# Side-chain replacements in a minibinder for intraflagellar transport protein 22 homolog

Target, intraflagellar transport protein 22 homolog: MLKAKVLLVGPREAGKSVLANFVSESIEGIGSYVPTQGVRILEYEKPNLNGNSKGAACRLELWDCSGDQKFETCWPALMKDSHGVIIIFNPDMPSHLKEIEMWYSCFVQQQPLLDSQCLLVAHHKPGSTEDTENLSLAHPLNKLKLVHSNLEEDPEDVRMEFMKYFRSIINIINENREKEEMSIIS

Starting minibinder, 65 residues: SNLTKEEYIKLWRKEYEEAKKEGKKFIIVMYNLSGDEFIGPLSKFDIIIELIKKLDVKELTLIIR

In silico complex, binder last:
């Protein structure tokens, strides 16, 4: 069974824990939902990440990480052996647009991760009226995949985009395994 | 008076080993008065302890379910 570790990071008040709960849907035994003030590790299985019902089940670790920089001393331990990083921000907050530059630098550029292993999620909170079509990110963030999340308008589109991302991470892990197996045989 | 962080970690490791034998699946660690917490499956005990060691905390609580 494949196992993938994906970090959810980003500025405070971006809605990371809400999205983590939504994506992980069947998580039990954690108690009442409360916004994360530290780290919450969600482990669950997703069938069909490799395509059809005959694909191997994948075990996902979703690490819901506080955006509070008081946990900065923990960041190297959070990043260790991660396969992907999801940076979540509120596009209606100008401070978030600046802050995600740091999150990308610290959590993606300082690891042996491809930019394709990073997903940007512009999360729109309830009652948002801002026009998202004009969102423009500075280099190098403008080269990353960006998804708009609006749970009030199209929650199933949000699920689909996260599933696409997790599938891409699993494919990278499989490709690396296949390369290693071929080098051993050769 | 209160135990040191290292004394708490030794007690927690004992609780972890007992919980593992009982087949429990989850761990919750809460620290300081602000409600900061570290939550994860029991298999992540050592990682959670590593995170807590990096923080300057005064109060530590372990909950295993």
């Amino acid at each position: 069974m494949l196992k993938a570790k994906v970090l959810l990071v980003g500025p405070r008040e971006a809605g990371k824990s809400v999205l983590a709960n939504f994506v992980s849907e069947s998580i039990e035994g954690i108690g009442s939902y409360v916004p994360t003030q530290g780290v919450r590790i969600l482990e669950y299985e997703k069938p069909n990440l490799n395509g059809n019902s005959k694909g191997a089940a994948c075990r996902l670790e979703l690490w819901d990480c506080s955006g509070d920089q008081k946990f900065e001393t923990c960041w190297p331990a959070l990043m260790k052996d991660s396969h992907g990083v999801i940076i979540i921000f509120n596009p209606d907050m100008p401070s978030h647009l600046k802050e995600i530059e740091m999150w990308y630098s610290c959590f993606v550029q300082q690891q042996p991760l491809l930019d394709s292993q990073c997903l940007l999620v512009a999360h729109h909170k309830p009652g948002s009226t801002e026009d998202t079509e004009n969102l423009s990110l500075a280099h190098p963030l403008n080269k990353l995949k960006l998804v708009h999340s609006n749970l009030e308008e199209d929650p199933e589109d949000v699920r689909m985009e996260f599933m696409k991302y997790f599938r891409s991470i699993i494919n990278i892990i499989n490709e690396n395994r296949e390369k290693e197996e071929m080098s051993i045989i050769s | 008076s209160n135990l040191t962080k290292e004394e708490y970690i030794k007690l927690w490791r004992k609780e972890y080993e007992e919980a593992k034998k009982e087949g429990k699946k989850f761990i919750i660690v809460m620290y300081n008065l602000s409600g900061d917490e570290f939550i994860g499956p029991l298999s992540k005990f050592d990682i959670i302890i590593e995170l807590i060691k990096k923080l300057d905390v005064k109060e530590l609580t372990l909950i295993i379910r």

The binder's second strand pairs with a target strand through backbone hydrogen bonds to Val39 and Ile41. Its second helix lies against a largely hydrophobic target surface that includes Trp63, Cys74 and Leu78, with Phe71 nearby. Salt bridges join binder Asp36 to target Lys70 and binder Lys44 to target Glu61.

All structures and binding changes here are computational predictions, not experimental observations. Every replacement is in the binder, and each mutant is built on and compared with the baseline, the best design so far.

## 1. Glu37Thr + Ile39Tyr

Q: What do Glu37Thr + Ile39Tyr do in the pairing strand?

A: By the model, this mutant is far less likely to bind. In the baseline, both positions form backbone hydrogen bonds with the target strand, and Ile39 rests against target Ile30 and Arg40. The mutant cannot be placed reliably, so its contacts are unknown. Tyrosine may crowd the pairing, but either replacement could be responsible.

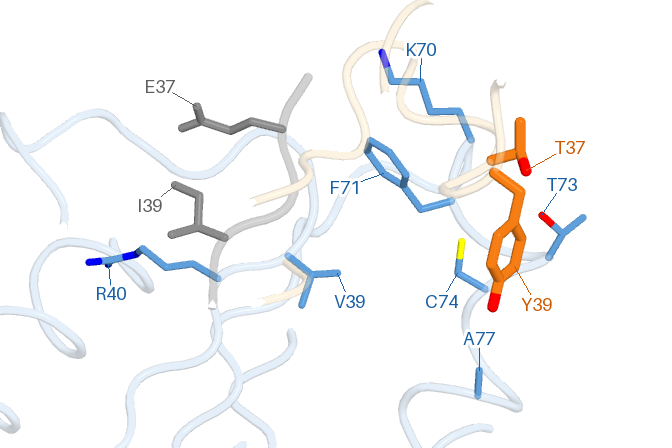
Glu37Thr + Ile39Tyr overlaid on the baseline pose near target Val39 and Arg40, with old side chains gray, new ones orange and target residues blue. Each close-up shows one of several predicted models, with close polar atoms joined by dashes; only those that persist from model to model count as bonds in the text.

## 2. Ile39Tyr + Ile47Val

Q: How does Ile39Tyr + Ile47Val, spanning the strand and second helix, fare?

A: Predicted binding becomes much less likely. Valine shortens a side chain that meets target Trp63, while tyrosine again adds bulk beside target Arg40. No dependable complex emerges. Suspicion falls on the tyrosine shared with the previous mutant, although it is not tested alone.

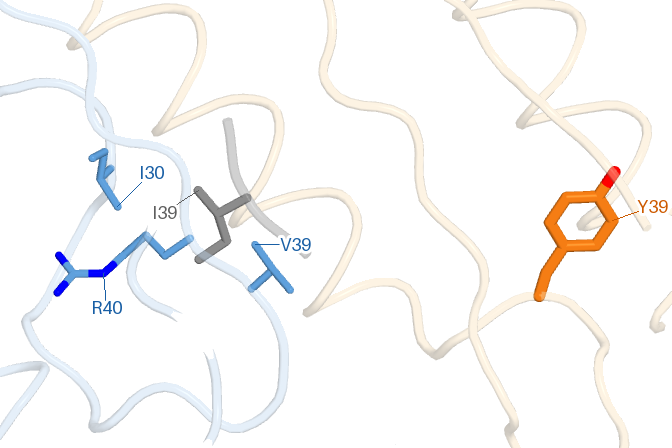
Ile39Tyr overlaid on the baseline pose beside target Ile30, Val39 and Arg40.

## 3. Glu37Lys + Ile47Ser

Q: What follows from Glu37Lys + Ile47Ser, a charge reversal in the strand and a small polar residue in the helix?

A: The mutant is more likely to bind, by the model, and becomes the baseline. Lys37 keeps the backbone hydrogen bond to target Val39, and Ser47 still touches target Trp63. Binder Lys44 gains packing against target Glu61, while binder Lys54 loses its packing against target Thr73. These modest shifts do not explain the gain, and neither replacement can be credited separately.

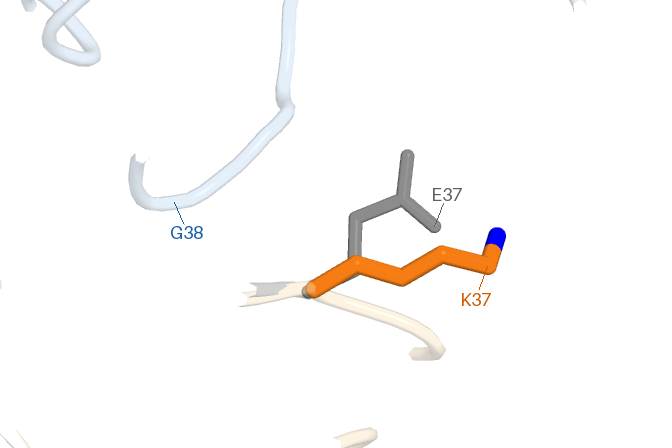
Glu37Lys beside target Gly38.

## 4. Phe38Leu + Glu50Pro

Q: What happens with Phe38Leu + Glu50Pro, in the strand and helix respectively?

A: The model rates binding far less likely and gives no trustworthy arrangement. Binder Phe38 normally lies against target Val39 and Phe71, whereas Glu50 only grazes target Ala77. Leucine may fill the ring's space poorly, and proline, lacking a backbone amide hydrogen, may disrupt the helix.

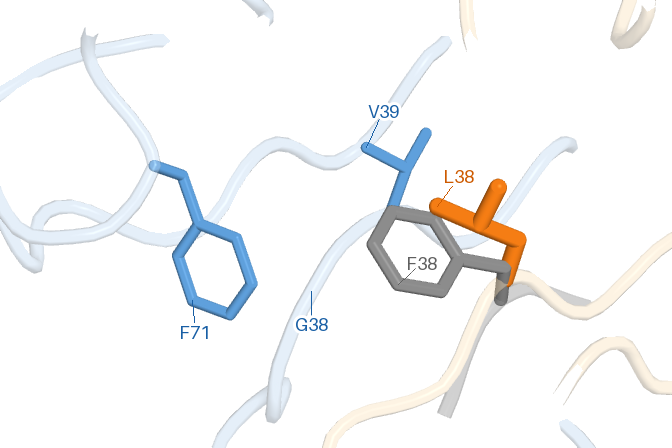
Phe38Leu near target Gly38, Val39 and Phe71.

## 5. Leu51Ala

Q: What is the effect of Leu51Ala, which trims a helix side chain to a methyl group?

A: This mutant is less likely to bind, by the model. Leu51 nestles among target Val39, Cys74, Ala77 and Leu78; alanine loses the first and only brushes the others. Added contacts from binder Tyr31 to target Phe71 and binder Ile48 to target Ile41 apparently cannot make up for an underfilled hydrophobic patch.

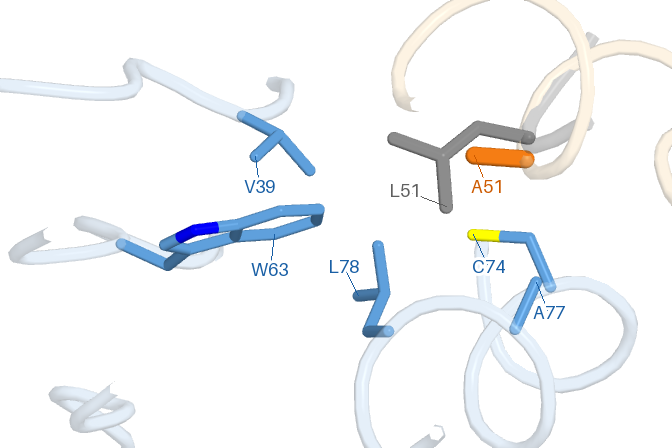
Leu51Ala among target Val39, Trp63, Cys74, Ala77 and Leu78.

## 6. Ile39Leu + Ser43Tyr

Q: How do the strand and the following loop respond to Ile39Leu + Ser43Tyr?

A: Binding is predicted to be far less likely, and the binder's placement becomes uncertain. In the baseline, Ile39 leans on target Arg40 and Ser43 hydrogen-bonds to target Glu43. Leucine gives up the beta branching that suits strands, and tyrosine may be too long to reproduce serine's bond. Either could matter.

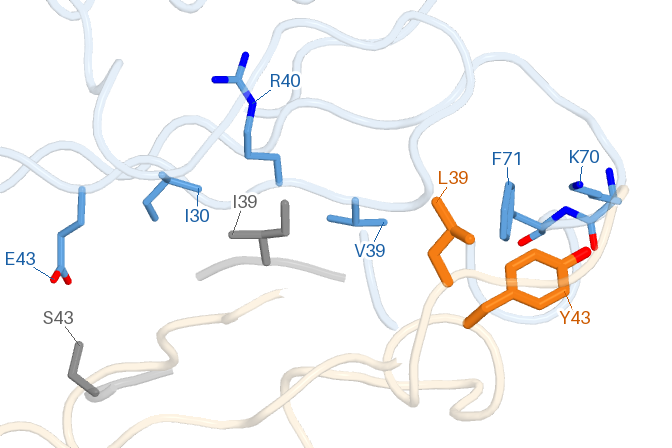
Ile39Leu + Ser43Tyr superimposed on the baseline pose near target Val39, Arg40 and Glu43.

## 7. Leu51Tyr

Q: What does Leu51Tyr do by bringing an aromatic ring to the helix?

A: It leaves the design much less likely to bind, by the model. Leucine's fit against target Val39, Cys74, Ala77 and Leu78 gives way to an unresolved interface. The rigid ring may be too large, and its hydroxyl would be costly to bury without a partner.

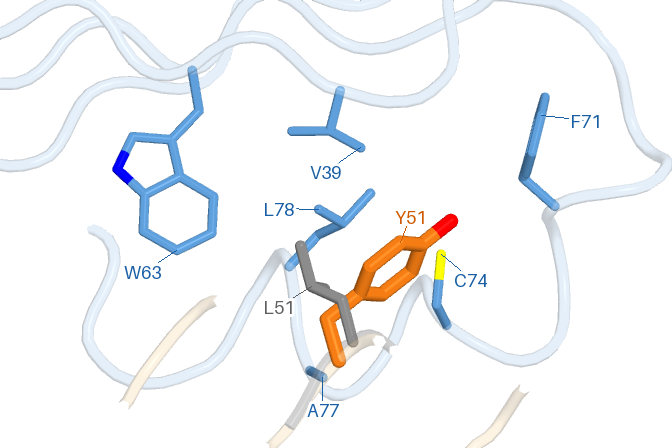
Leu51Tyr overlaid on the baseline pose among target Val39, Trp63, Cys74 and Leu78.

## 8. Phe26Arg + Ile48Thr

Q: What comes of Phe26Arg + Ile48Thr, which make the first strand and second helix more polar?

A: The computed chance of binding drops sharply, with no reliable docking. Phe26 has no persistent target contact in the baseline, and Ile48 only skims target Ile41, so the interface offers little explanation. These hydrophobic residues may instead support the binder's own fold.

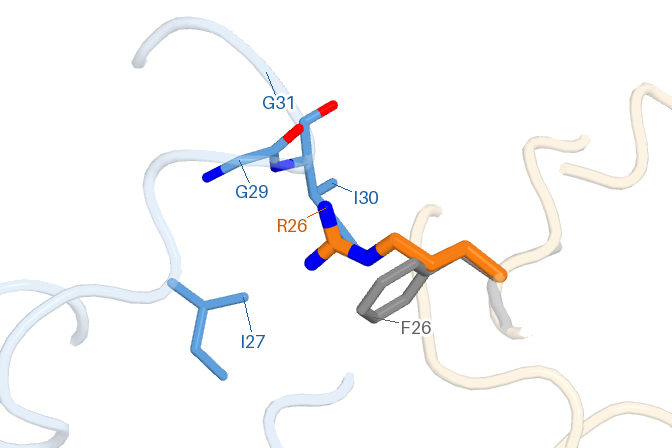
Phe26Arg superimposed on the baseline pose, with target Ile27, Gly29, Ile30 and Gly31.

## 9. Asp36Val + Ile39Val

Q: How does the pairing strand take two valines, Asp36Val + Ile39Val?

A: By the model, the mutant is less likely to bind. Binder Val39 preserves the backbone pairing and the contact with target Arg40. Val36 still meets target Phe71 but cannot form aspartate's salt bridge to target Lys70. That lost charge pair is the likelier cause, though the replacements are not separated.

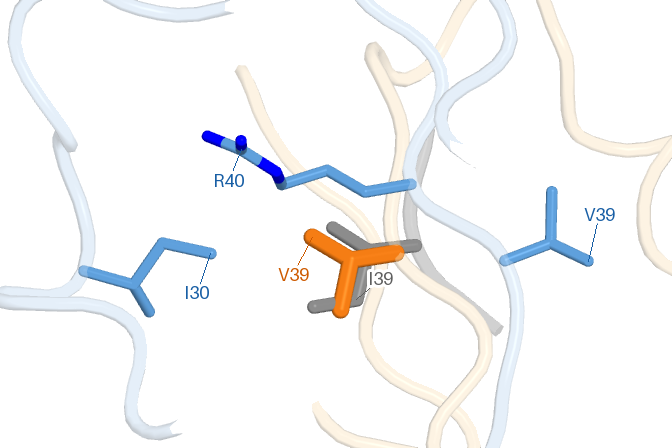
Ile39Val beside target Ile30, Val39 and Arg40.

## 10. Leu51Phe + Lys54Ser

Q: What results from Leu51Phe + Lys54Ser, about a helical turn apart?

A: The model makes binding far less likely and leaves the new contacts uncertain. Phenylalanine enlarges the side chain facing the target's hydrophobic patch. Serine shortens Lys54, which touches target Cys74 and hydrogen-bonds through its backbone to target Thr73. Crowding and lost packing are both plausible.

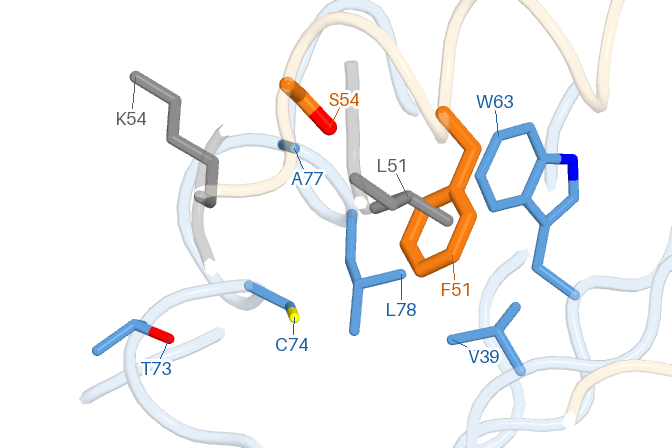
Leu51Phe + Lys54Ser near target Trp63, Thr73, Cys74 and Leu78.

## 11. Pro41Phe + Ile48Met

Q: Where does Pro41Phe + Ile48Met, in the strand and helix, leave the design?

A: It is much less likely to bind, according to the model, which finds no convincing complex. Compact Pro41 sits against target Ile41 and Glu43, and binder Ile48 lightly touches that same isoleucine. A large ring could clash here, or methionine could disturb the helix's packing.

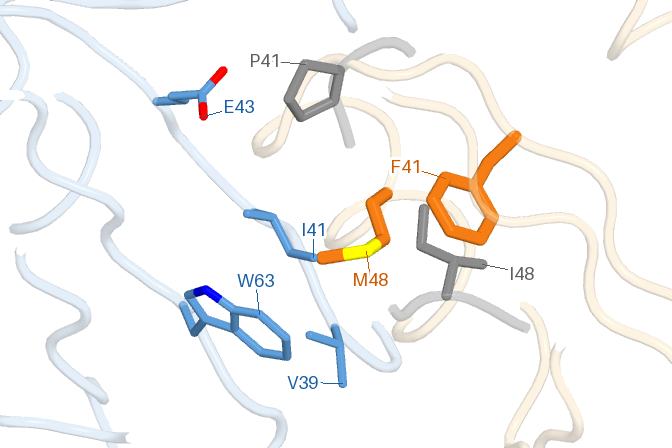
Pro41Phe + Ile48Met overlaid on the baseline pose near target Val39, Ile41, Glu43 and Trp63.

## 12. Leu51Phe

Q: What does Leu51Phe do alone?

A: Binding is far less likely, by the model. No credible interface replaces leucine's hydrophobic contacts, even with binder Lys54 intact. Because phenylalanine lacks tyrosine's hydroxyl, ring size or shape is the probable problem for both.

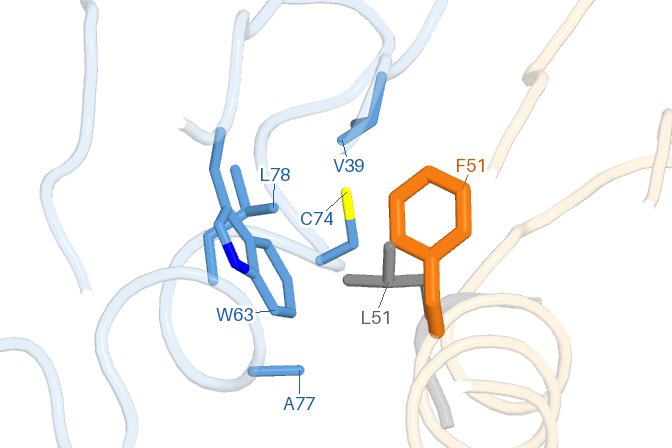
Leu51Phe superimposed on the baseline pose among target Val39, Trp63, Cys74, Ala77 and Leu78.

## 13. Asp36Arg + Lys44Ile

Q: What happens when Asp36Arg + Lys44Ile alter charges in the strand and loop?

A: The predicted likelihood of binding falls steeply, and the binder has no well-defined position. Arginine puts a positive charge where Asp36 pairs with target Lys70, and isoleucine cannot pair with target Glu61 as Lys44 does. Losing both salt bridges is a reasonable explanation.

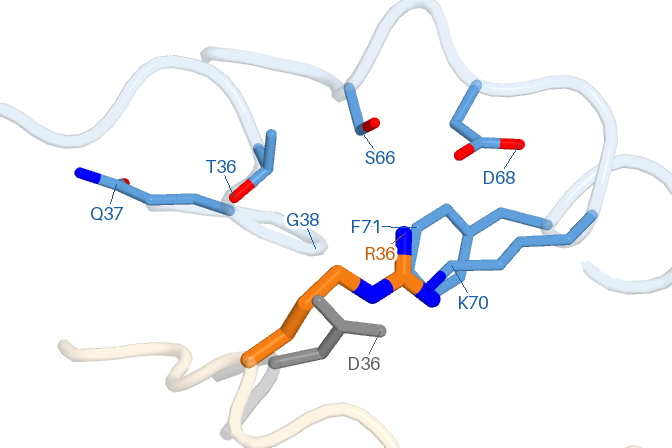
Asp36Arg overlaid on the baseline pose near target Gln37, Asp68, Lys70 and Phe71.

## 14. Lys54Arg

Q: How does Lys54Arg, which keeps the charge at the helix's end, compare?

A: The model finds this mutant more likely to bind, and it becomes the baseline. Arginine retains lysine's backbone hydrogen bond to target Thr73 and its contact with Cys74. It adds a hydrogen bond to the target backbone at Thr73 and packing against Thr73 and Ala77. Its longer reach and broad guanidinium group probably suit this target helix.

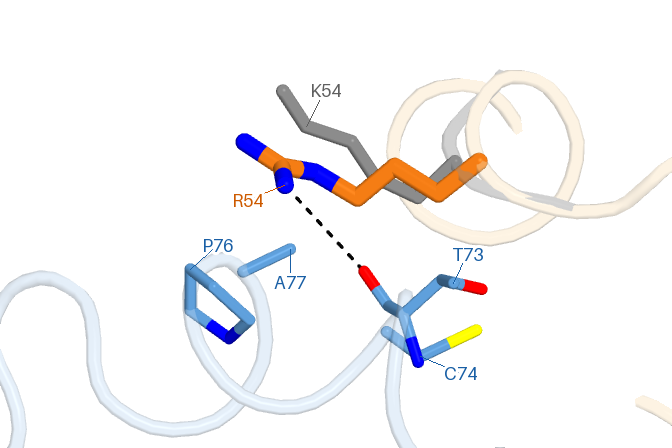
Lys54Arg beside target Thr73, Cys74, Pro76 and Ala77.

## 15. Ile39Glu + Leu51Val

Q: What about Ile39Glu + Leu51Val, an acid in the strand and a shorter branched residue in the helix?

A: The mutant is more likely to bind, by the model, and both replacements are kept. Glu39 maintains the backbone pairing and lies against target Arg40, where opposite charges may help, although no salt bridge is predicted. Val51 trades target Val39 for Trp63 while holding Cys74, Ala77 and Leu78.

Elsewhere, binder Tyr31 and Phe38 gain contacts with target Phe71 and Gly38, respectively. Binder Pro41 loses target Glu43, Leu55 loses target Phe71, and Arg54's backbone no longer bonds to target Thr73. The gain cannot be assigned to either replacement alone.

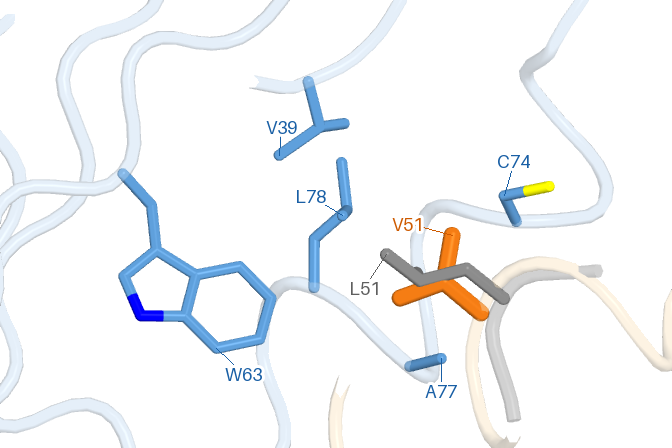
Leu51Val among target Val39, Trp63, Cys74, Ala77 and Leu78.

## The resulting design

The best design carries Glu37Lys + Ile39Glu + Ile47Ser + Leu51Val + Lys54Arg and, by the model, is far more likely to bind than the start.

Its sequence: SNLTKEEYIKLWRKEYEEAKKEGKKFIIVMYNLSGDKFEGPLSKFDSIIEVIKRLDVKELTLIIR

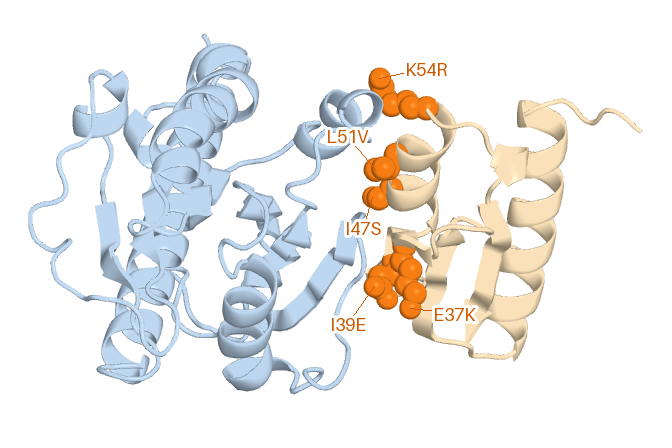
The whole final complex, with the target pale blue, the binder pale orange and side chains that differ from the start as orange spheres.

## What this target wants from a binder

The predictions favor a strand whose positions 37 and 39 pair with the target backbone at Val39 and Ile41. Lysine and glutamate, respectively, suit those positions, alongside binder Phe38 against target Phe71 and a compact Pro41. They also favor keeping an acid at 36 for target Lys70 and a base at 44 for target Glu61, though all this evidence comes from paired replacements.

On the binder's helix, single replacements give firmer guidance. Position 51 is predicted to need a medium aliphatic side chain: leucine, or valine as seen alongside Glu39. Alanine appears too small and aromatic rings too bulky. Arginine is preferred to lysine at 54, and serine is accommodated at 47.

Beyond position 51, the predictions caution against tyrosine at 39, proline within the helix, large rings at 41 or 43, and polar residues at 26 and 48, with the reservation that each appears only beside another replacement.